The target is a Crp/Fnr family transcriptional regulator from Actinomycetes, possibly a single domain of it.

Target sequence: MDGANARPREWPPNGFLGRLPEETRQVLLGRGSPVRFEPGERLLTEGATTSHVVLLTGGLVKVTSLAETCEALLAVRTAGDIVGETAALAERPRRMATVTACGVVTGRLLTAEAFRHILTRHPEAARLVTTIVAERLRWANRRRTDFLAYPAEVRLARALIEIATRYGTRAGDGGVDIGLSLSQPELATLVGVAPATVHKALRALREAGVLRWKYRQITIADPTALARVAQHAGPTTGDEPAT

Starting binder, a 63-residue minibinder: DLFLLFFDREIRELARALLKLLMSMGMSPTFIIDLVEKVLEFDDDDPDFDDDDDDDDDDFDDD

Modelled complex:
């Protein structure tokens, strides 16, 4: 059963599949092999020399990298996204990160050759992949610079706004659902802090009326207030480092 | 420290992929360099993050 793999008109509008023309989307979705991953299974493993891509059609994955004993969350991807693109475009492919299923994940596996052939035949797909790679570069750079510049609450706010910009939808009461189903530990990993720190920041934002949430569903109740939190310049007031 | 190292590696690999895509599409080296510089130089190009003070002196400390 692959109904979630081929759900037309339900792809996130700012993701890879959602931004493709319908004809081109159907070409991509009709190529390759269906794949399914159970929670905790790796779609791609850091250091491997495989080069295929996976078009995500359902579920959520984490992109992580490990050095020694430290694991960093680099990104999260969901249905409608593509993973593995950097190795598929490389002459000497090597996976730069591990991609792991957070829940059940479905997708389509394309060989690097099939993927590159589609980009040759469909210039609009090539342009979109280029745009997405640039956006991912910008995201990575912002996470790096935010880690240097801002305390955890500000980093969380900035990450939530960017996620909502990419995947968000209007809620029925005027708020913005962020569009990704994330747990508090996942958010903590994304912004580089302990889970207790994220829980405390999320609780403060909820008590201030800025966020609402249910199990794995975050809604921005007051986007203007969240933007003010996100615009707080680095540690220059109230949170100066103890020396 | 390790957090920064991981993102530095990801940034480098994404930049390499971007360059390969742009070259494969026949774009000139000058255009490619300009585009990559714009992507790497923007630190707050989100519309909601266009704050008035994001470029104050704190971004240019000499360390």
């Amino acid at each position: 059963m692959d109904g979630a793999n081929a759900r037309p008109r339900e792809w996130p509008p700012n993701g890879f599949l959602g931004r493709l023309p319908e004809e081109t989307r159907q070409v991509l979705l009709g190529r390759g092999s269906p794949v399914r991953f159970e929670p905790g299974e790796r779609l791609l493993t850091e250091g491997a020399t495989t080069s295929h891509v996976v078009l995500l059609t359902g579920g959520l994955v984490k992109v992580t990298s490990l050095a020694e004993t430290c694991e960093a969350l680099l990104a999260v991807r969901t249905a409608g996204d593509i993973v593995g693109e950097t190795a598929a475009l490389a002459e000497r492919p090597r996976r730069m990160a591990t991609v792991t299923a957070c829940g059940v994940v479905t997708g389509r596996l394309l060989t690097a050759e099939a993927f590159r052939h589609i980009l040759t035949r469909h210039p609009e797909a090539a342009r979109l992949v280029t745009t997405i790679v640039a956006e991912r570069l910008r995201w990575a750079n912002r996470r790096r610079t935010d880690f240097l510049a801002y305390p955890a609450e500000v980093r969380l706010a900035r990450a939530l706004i960017e996620i909502a910009t990419r995947y968000g939808t209007r809620a029925g009461d005027g708020g913005v659902d962020i569009g990704l189903s994330l747990s508090q530990p996942e958010l903590a990993t994304l912004v580089g802090v302990a889970p207790a720190t994220v829980h405390k920041a999320l609780r403060a934002l909820r008590e201030a009326g800025v966020l609402r949430w249910k199990y794995r569903q975050i809604t921005i109740a007051d986007p203007t207030a969240l933007a003010r939190v996100a615009q707080h310049a680095g540690p220059t007031t109230g949170d100066e480092p103890a020396t | 420290d390790l957090f920064l190292l991981f993102f530095d590696r990801e940034i480098r690999e994404l930049a390499r992929a971007l360059l390969k895509l742009l070259m494969s599409m026949g774009m000139s080296p000058t255009f490619i360099i300009d585009l990559v510089e714009k992507v790497l130089e923007f630190d707050d190009d989100d519309p909601d993050f266009d704050d008035d003070d994001d470029d104050d002196d704190d971004d240019f400390d000499d360390d």

All structures and binding outcomes described here are computed rather than measured, so experiments could show something different.

The first design carries the substitution D45G, in the acidic loop that follows the binder's second helix. Its predicted binding is essentially unchanged, and the baseline stays as it is. The starting binder has no reliable modelled placement on the target, so the original contacts of D45 cannot be described. In the variant, G45 makes no lasting contact with the target. The substitution removes a negative charge and a side chain, and the small effect suggests that neither matters much at this position.

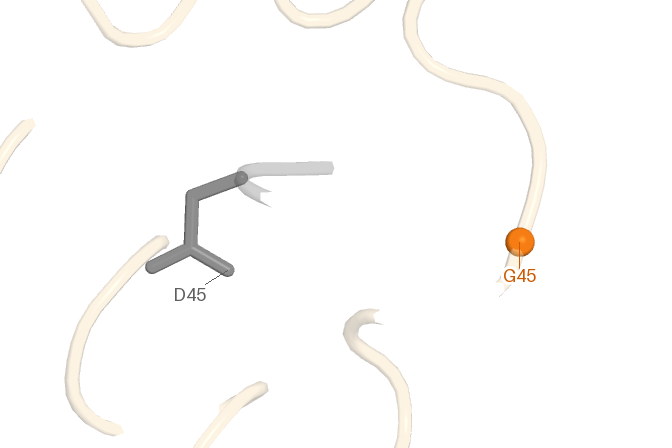
Close-up of D45G, with the old binder laid onto the new pose, the old side chain in gray and the new one in orange; target residues would be blue, but none is close enough to be drawn. In every panel, a dashed line is a polar contact in that particular model; some don't hold up in repeat predictions, and the text doesn't count them.

The next design tests F7N, near the start of the binder's first helix. It underperforms the baseline in silico, and the substitution is not kept. Neither version has a dependable modelled placement, so no contact can be said to have been lost. What is certain is the change in chemistry: a large, nonpolar aromatic side chain gives way to a smaller, polar one. The result is consistent with a preference for the nonpolar ring, though the contacts cannot confirm it.

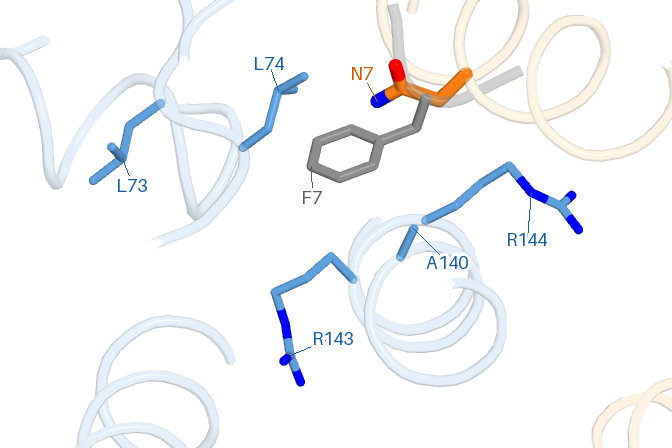
Close-up of F7N with target residues L73, L74, A140, R143 and R144.

D53E, far along the acidic tail, leaves predicted binding about where it was, and D53 is retained. Again, the modelled placement is too uncertain before and after the change to assign contacts. Aspartate and glutamate carry the same negative charge and differ by only a small extension of the side chain, so a muted response is unsurprising.

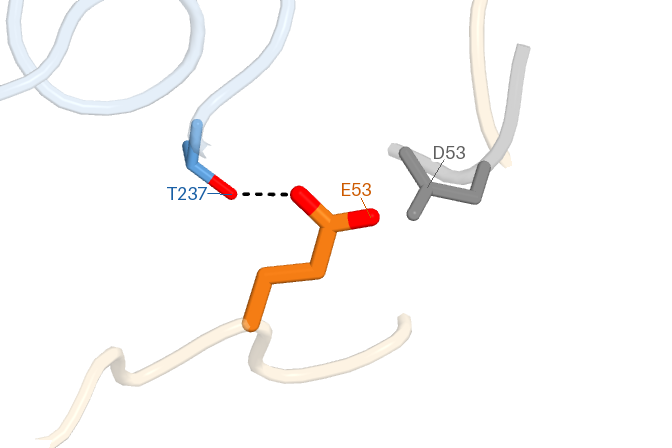
Close-up of D53E, with the old binder laid onto the new pose and target residue T237 drawn.

The fourth design introduces M25Y in the loop between the two helices. It is predicted to bind far more tightly than the baseline and becomes the new one. The model now settles on a trustworthy placement, in which the binder's Y25 lies against L119, T120 and A126 of the target. Because M25 had no reliable placement, its contacts cannot be compared directly with these. A plausible reading is that tyrosine suits this mixed surface because it combines a broad aromatic ring with a polar hydroxyl group.

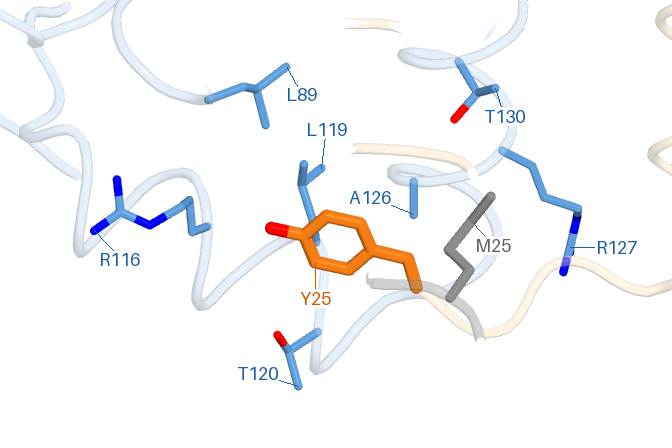
Close-up of M25Y with target residues L89, R116, L119, T120, A126, R127 and T130.

With Y25 in place, I11N alters the middle of the first helix. The modelled interaction becomes far weaker, and I11 is kept. In the baseline, I11 sits against the target's L137, A140, N141 and R144. The variant has no dependable placement, so the fate of each individual contact is unknown. Asparagine is polar where isoleucine is nonpolar, which probably makes it a poor partner for L137 and A140.

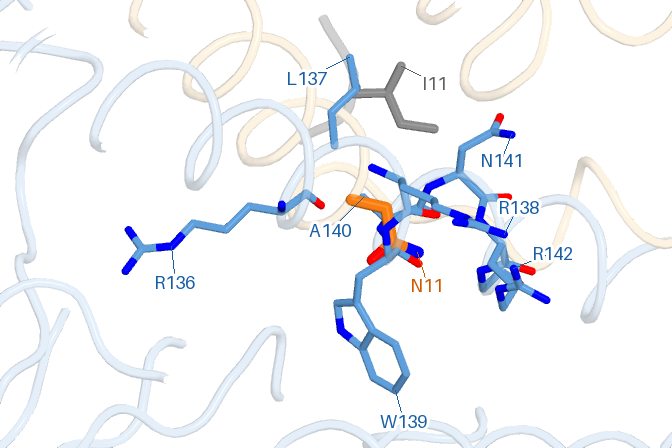
Close-up of I11N, with the variant laid onto the earlier design's pose and target residues R136, L137, R138, W139, A140, N141, R142 and R143.

The same position is then changed by I11G. This design also falls far below the baseline in silico, so isoleucine remains. The contacts at stake are again those with L137, A140, N141 and R144, and again the model offers no reliable arrangement for the variant. Glycine introduces no competing polar group; it simply has almost nothing to place against the target. Taken with I11N, the result suggests that the site needs nonpolar bulk, not merely the absence of polarity.

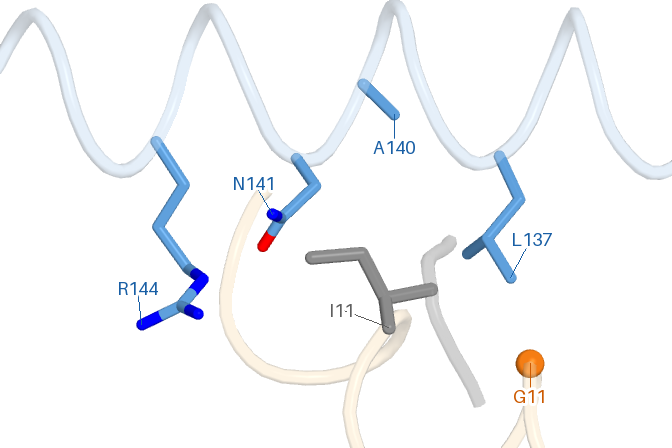
Close-up of I11G with target residues L137, A140, N141 and R144.

L18H lies further along the first helix. Predicted binding is greatly reduced, and the baseline is unchanged. L18 rests against the target's A134, a small nonpolar contact, whereas the variant has no trustworthy placement from which to read new contacts. Histidine is not small, so lost size is an unlikely explanation; its polar ring is probably less at home beside A134 than leucine's nonpolar side chain.

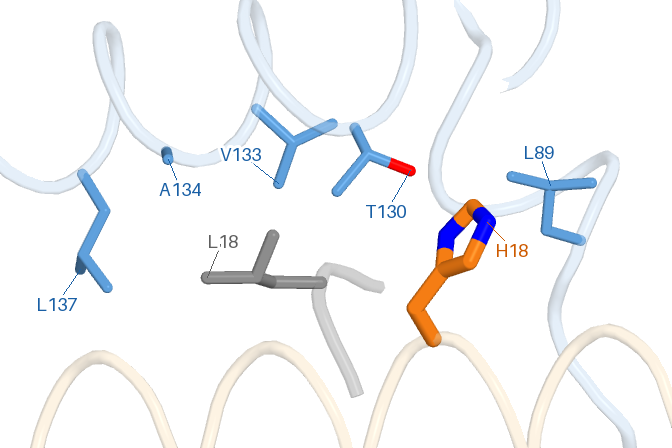
Close-up of L18H with target residues L89, T130, V133, A134 and L137.

The substitution V39D moves attention to the second helix. It is predicted to bind far more weakly, and V39 stays. In the baseline, V39 touches A134 and E135 of the target, while its backbone forms a hydrogen bond to R138. No confident arrangement is available for D39, so it is unclear whether that hydrogen bond survives. A negative charge beside the target's own acidic E135 is likely to be unfavorable, and aspartate also lacks valine's nonpolar surface.

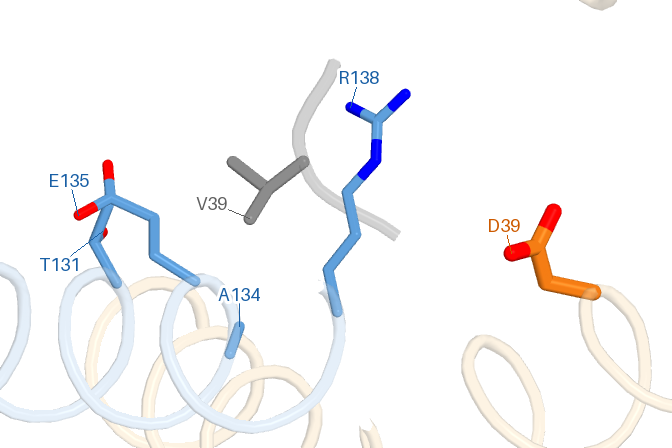
Close-up of V39D, with the variant laid onto the earlier design's pose and target residues T131, A134, E135 and R138.

F42Y, in the loop just after the second helix, gives a modelled interaction of about the same strength as the baseline. Phenylalanine is therefore retained. F42 makes only a glancing contact with the target's N141, while Y42 lies against R138 instead. The new contact brings no clear predicted gain. Both residues are aromatic and similar in size, which may explain why the exchange is tolerated.

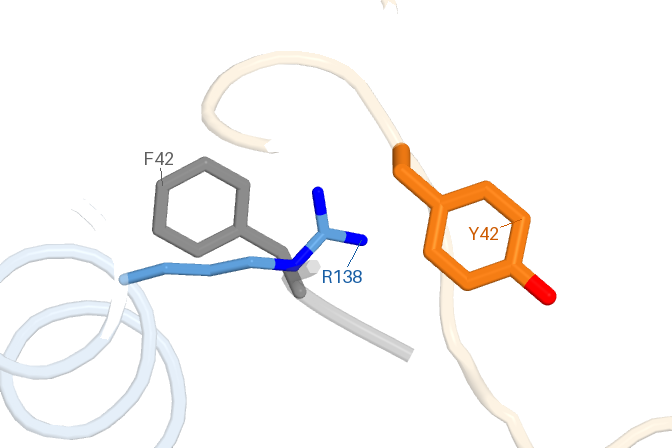
Close-up of F42Y, with the old binder laid onto the new pose and target residue R138 drawn.

The next design carries F3Q, close to the binder's N-terminus. Its predicted binding drops sharply, and F3 remains in the baseline. The phenylalanine sits among C70, A72, F147, T189 and G192 of the target, a largely nonpolar group that includes another aromatic residue. Q3 has no reliable modelled placement. Glutamine is polar and has no ring, so it is probably a poor substitute in these surroundings.

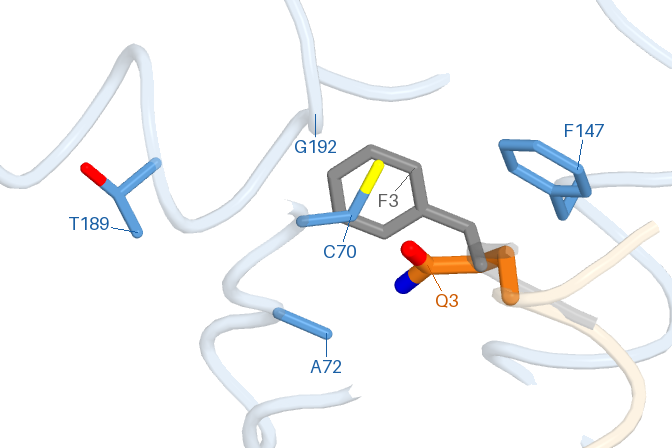
Close-up of F3Q with target residues C70, A72, F147, T189 and G192.

F31Q, at the start of the second helix, underperforms the baseline by a wide margin in silico and is not carried forward. F31 rests against the target's R127 and T130; Q31 makes no steady contact. Nearby contacts change too. The side chain of Y25 gains hydrogen bonds to T130 and to the backbone of A126, but loses its contacts with L119 and T120, and M27 no longer touches A126. The new hydrogen bonds evidently do not make up for the other changes in the prediction, among them the loss of the aromatic ring at position 31.

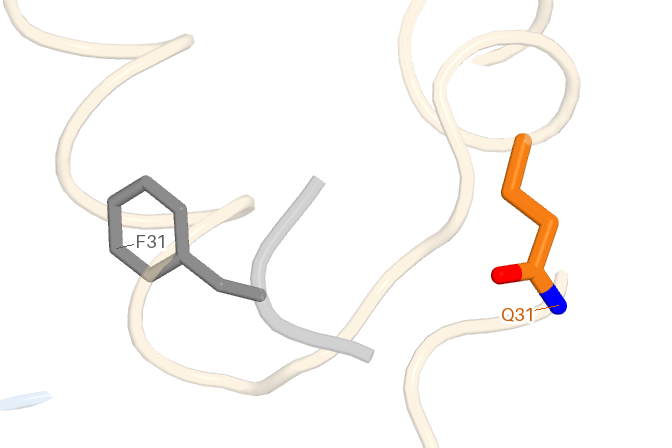
Close-up of F31Q, with the old binder laid onto the new pose; no target residue is close enough to be drawn.

F31L asks whether a nonpolar side chain without a ring can serve at the same position. It, too, is predicted to bind far more weakly, and F31 stays. L31 keeps the contact with R127 but loses the one with T130, which the binder's L35 now reaches instead. Leucine is nonpolar like phenylalanine, so the large drop suggests that the aromatic ring itself matters here, not just its nonpolar character.

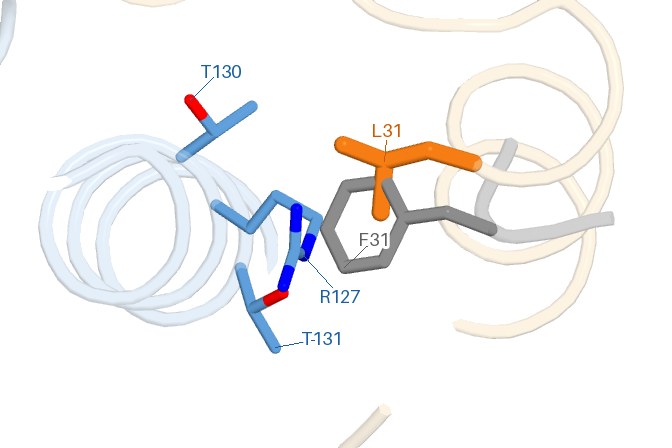
Close-up of F31L with target residues R127, T130 and T131.

E10Y returns to the first helix. The modelled interaction gets stronger, and this design becomes the new baseline, carrying both Y25 and Y10. E10 touches L74, M96 and A140 of the target and forms a salt bridge with R143. Y10 keeps the contacts with L74 and A140, gives up M96 and the salt bridge, and gains a hydrogen bond to R77. Elsewhere, F3 gains contacts with R143, L190 and V191, while F7 loses one with R144. Tyrosine may fit this site better because its ring suits the nonpolar neighbors while its hydroxyl group can still form a polar contact. The shifts around F3 may also contribute, and the prediction does not separate the two.

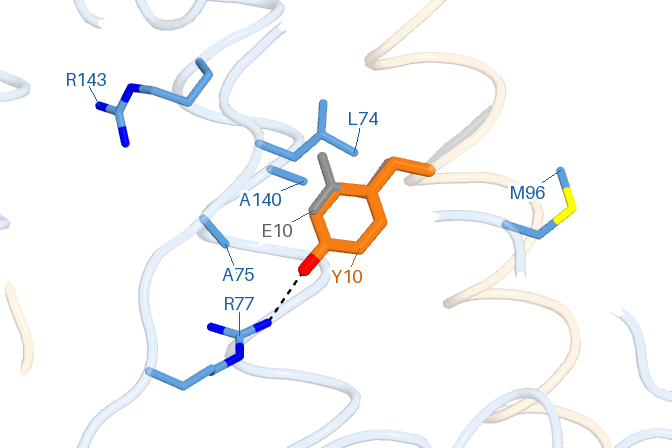
Close-up of E10Y with target residues L74, A75, R77, M96, A140 and R143.

On this updated baseline, F31E places a negative charge at the start of the second helix. Predicted binding is again greatly reduced, and F31 is kept. The idea of pairing glutamate with the target's positively charged R127 is reasonable on paper, but E31 makes no steady contact in the model. The binder also shifts on the target: Y25 gains hydrogen bonds to T130 and to the backbone of A126 but loses L119, K20 loses L89, and L22 loses T130. As with glutamine and leucine, the aromatic ring is missing, and the nearby opposite charge does not appear to compensate.

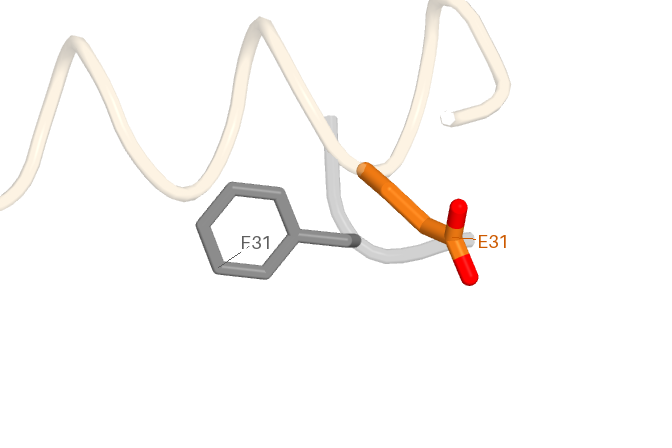
Close-up of F31E, with the old binder laid onto the new pose; no target residue is close enough to be drawn.

F42H performs on a par with the baseline in silico, so F42 is retained. In the current baseline, F42 already lies against R138 of the target. H42 keeps that contact, and its backbone adds a hydrogen bond to the same residue. The extra bond brings no clear predicted benefit. Histidine preserves an aromatic ring, which may be enough to maintain the interaction.

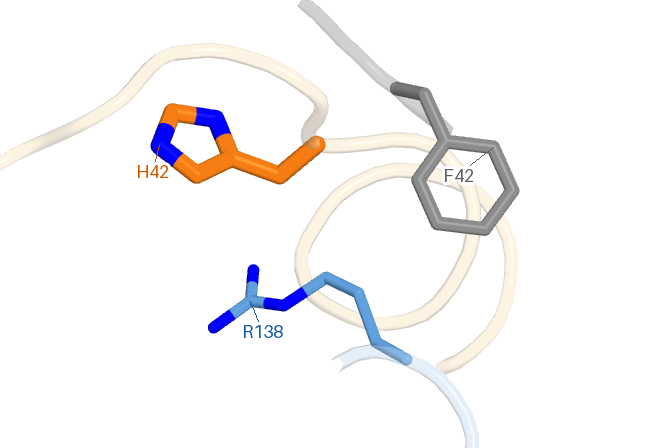
Close-up of F42H, with the old binder laid onto the new pose and target residue R138 drawn.

With E13A, on the first helix, predicted binding is unchanged, and E13 remains. The glutamate forms a hydrogen bond to the target's T86 and also touches T86 and M96. Alanine loses the hydrogen bond but retains both other contacts. That bond therefore seems to contribute little to the predicted strength of the complex.

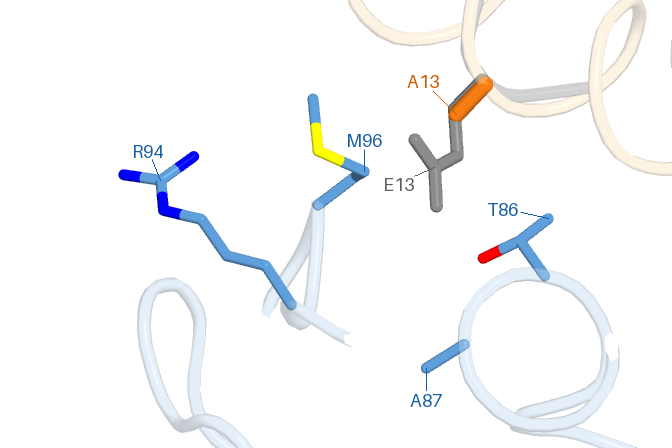
Close-up of E13A with target residues T86, A87, R94 and M96.

E41D, at the end of the second helix, is predicted to bind about as well as the baseline, which again stays as it is. Both the glutamate and the shorter aspartate only graze the target's R138. The negative charge is preserved and the contact is marginal in either form, so there is little reason to expect a large effect.

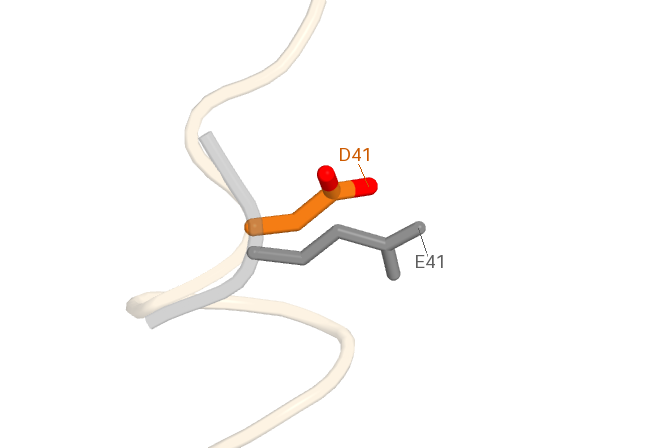
Close-up of E41D; no target residue is close enough to be drawn.

The best design overall is therefore the one that combines M25Y and E10Y. It is predicted to bind far more tightly than the starting binder, and its modelled placement is confident.

Final binder: DLFLLFFDRYIRELARALLKLLMSYGMSPTFIIDLVEKVLEFDDDDPDFDDDDDDDDDDFDDD

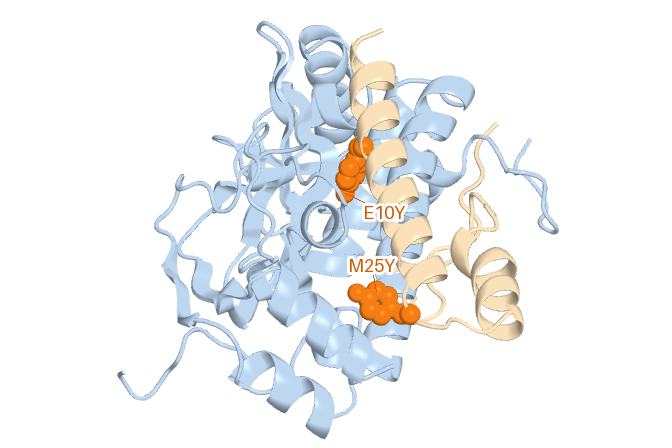
The whole final complex, with the target in pale blue, the binder in pale orange and the side chains that differ from the start shown as orange spheres.

For this target, the predictions favor a binder whose first helix presents a nonpolar face. F3, I11 and L18 are its best-supported positions: F3 sits near C70, F147 and L190, I11 near L137 and A140, and L18 beside A134. Polar replacements at all three are predicted to be costly, as is removing the side chain at I11. F7 probably belongs with them, although its only test predates a reliable placement. On the second helix, V39 is best kept nonpolar, and a negative charge near the target's E135 is best avoided.

Aromatic residues have more specific roles. Position 31, beside R127 and T130, favors phenylalanine over glutamine, leucine and glutamate alike. Tyrosine is preferred to methionine at position 25, near L119, T120 and A126, and to glutamate at position 10, where it meets L74, A140 and R77. Position 42 accepts phenylalanine, tyrosine or histidine beside R138, but non-aromatic residues remain untested there.

Polar contacts deserve a more cautious reading. The hydrogen bond from E13 appears dispensable, and the salt bridge from E10 can be given up when tyrosine takes its place. The modelled salt bridges from D8 to R144 and from R9 to E46 may help, but neither has been tested. The small changes tried at D45, D53 and E41 have little predicted effect, so the predictions favor protecting the nonpolar and aromatic contacts before refining the acidic tail.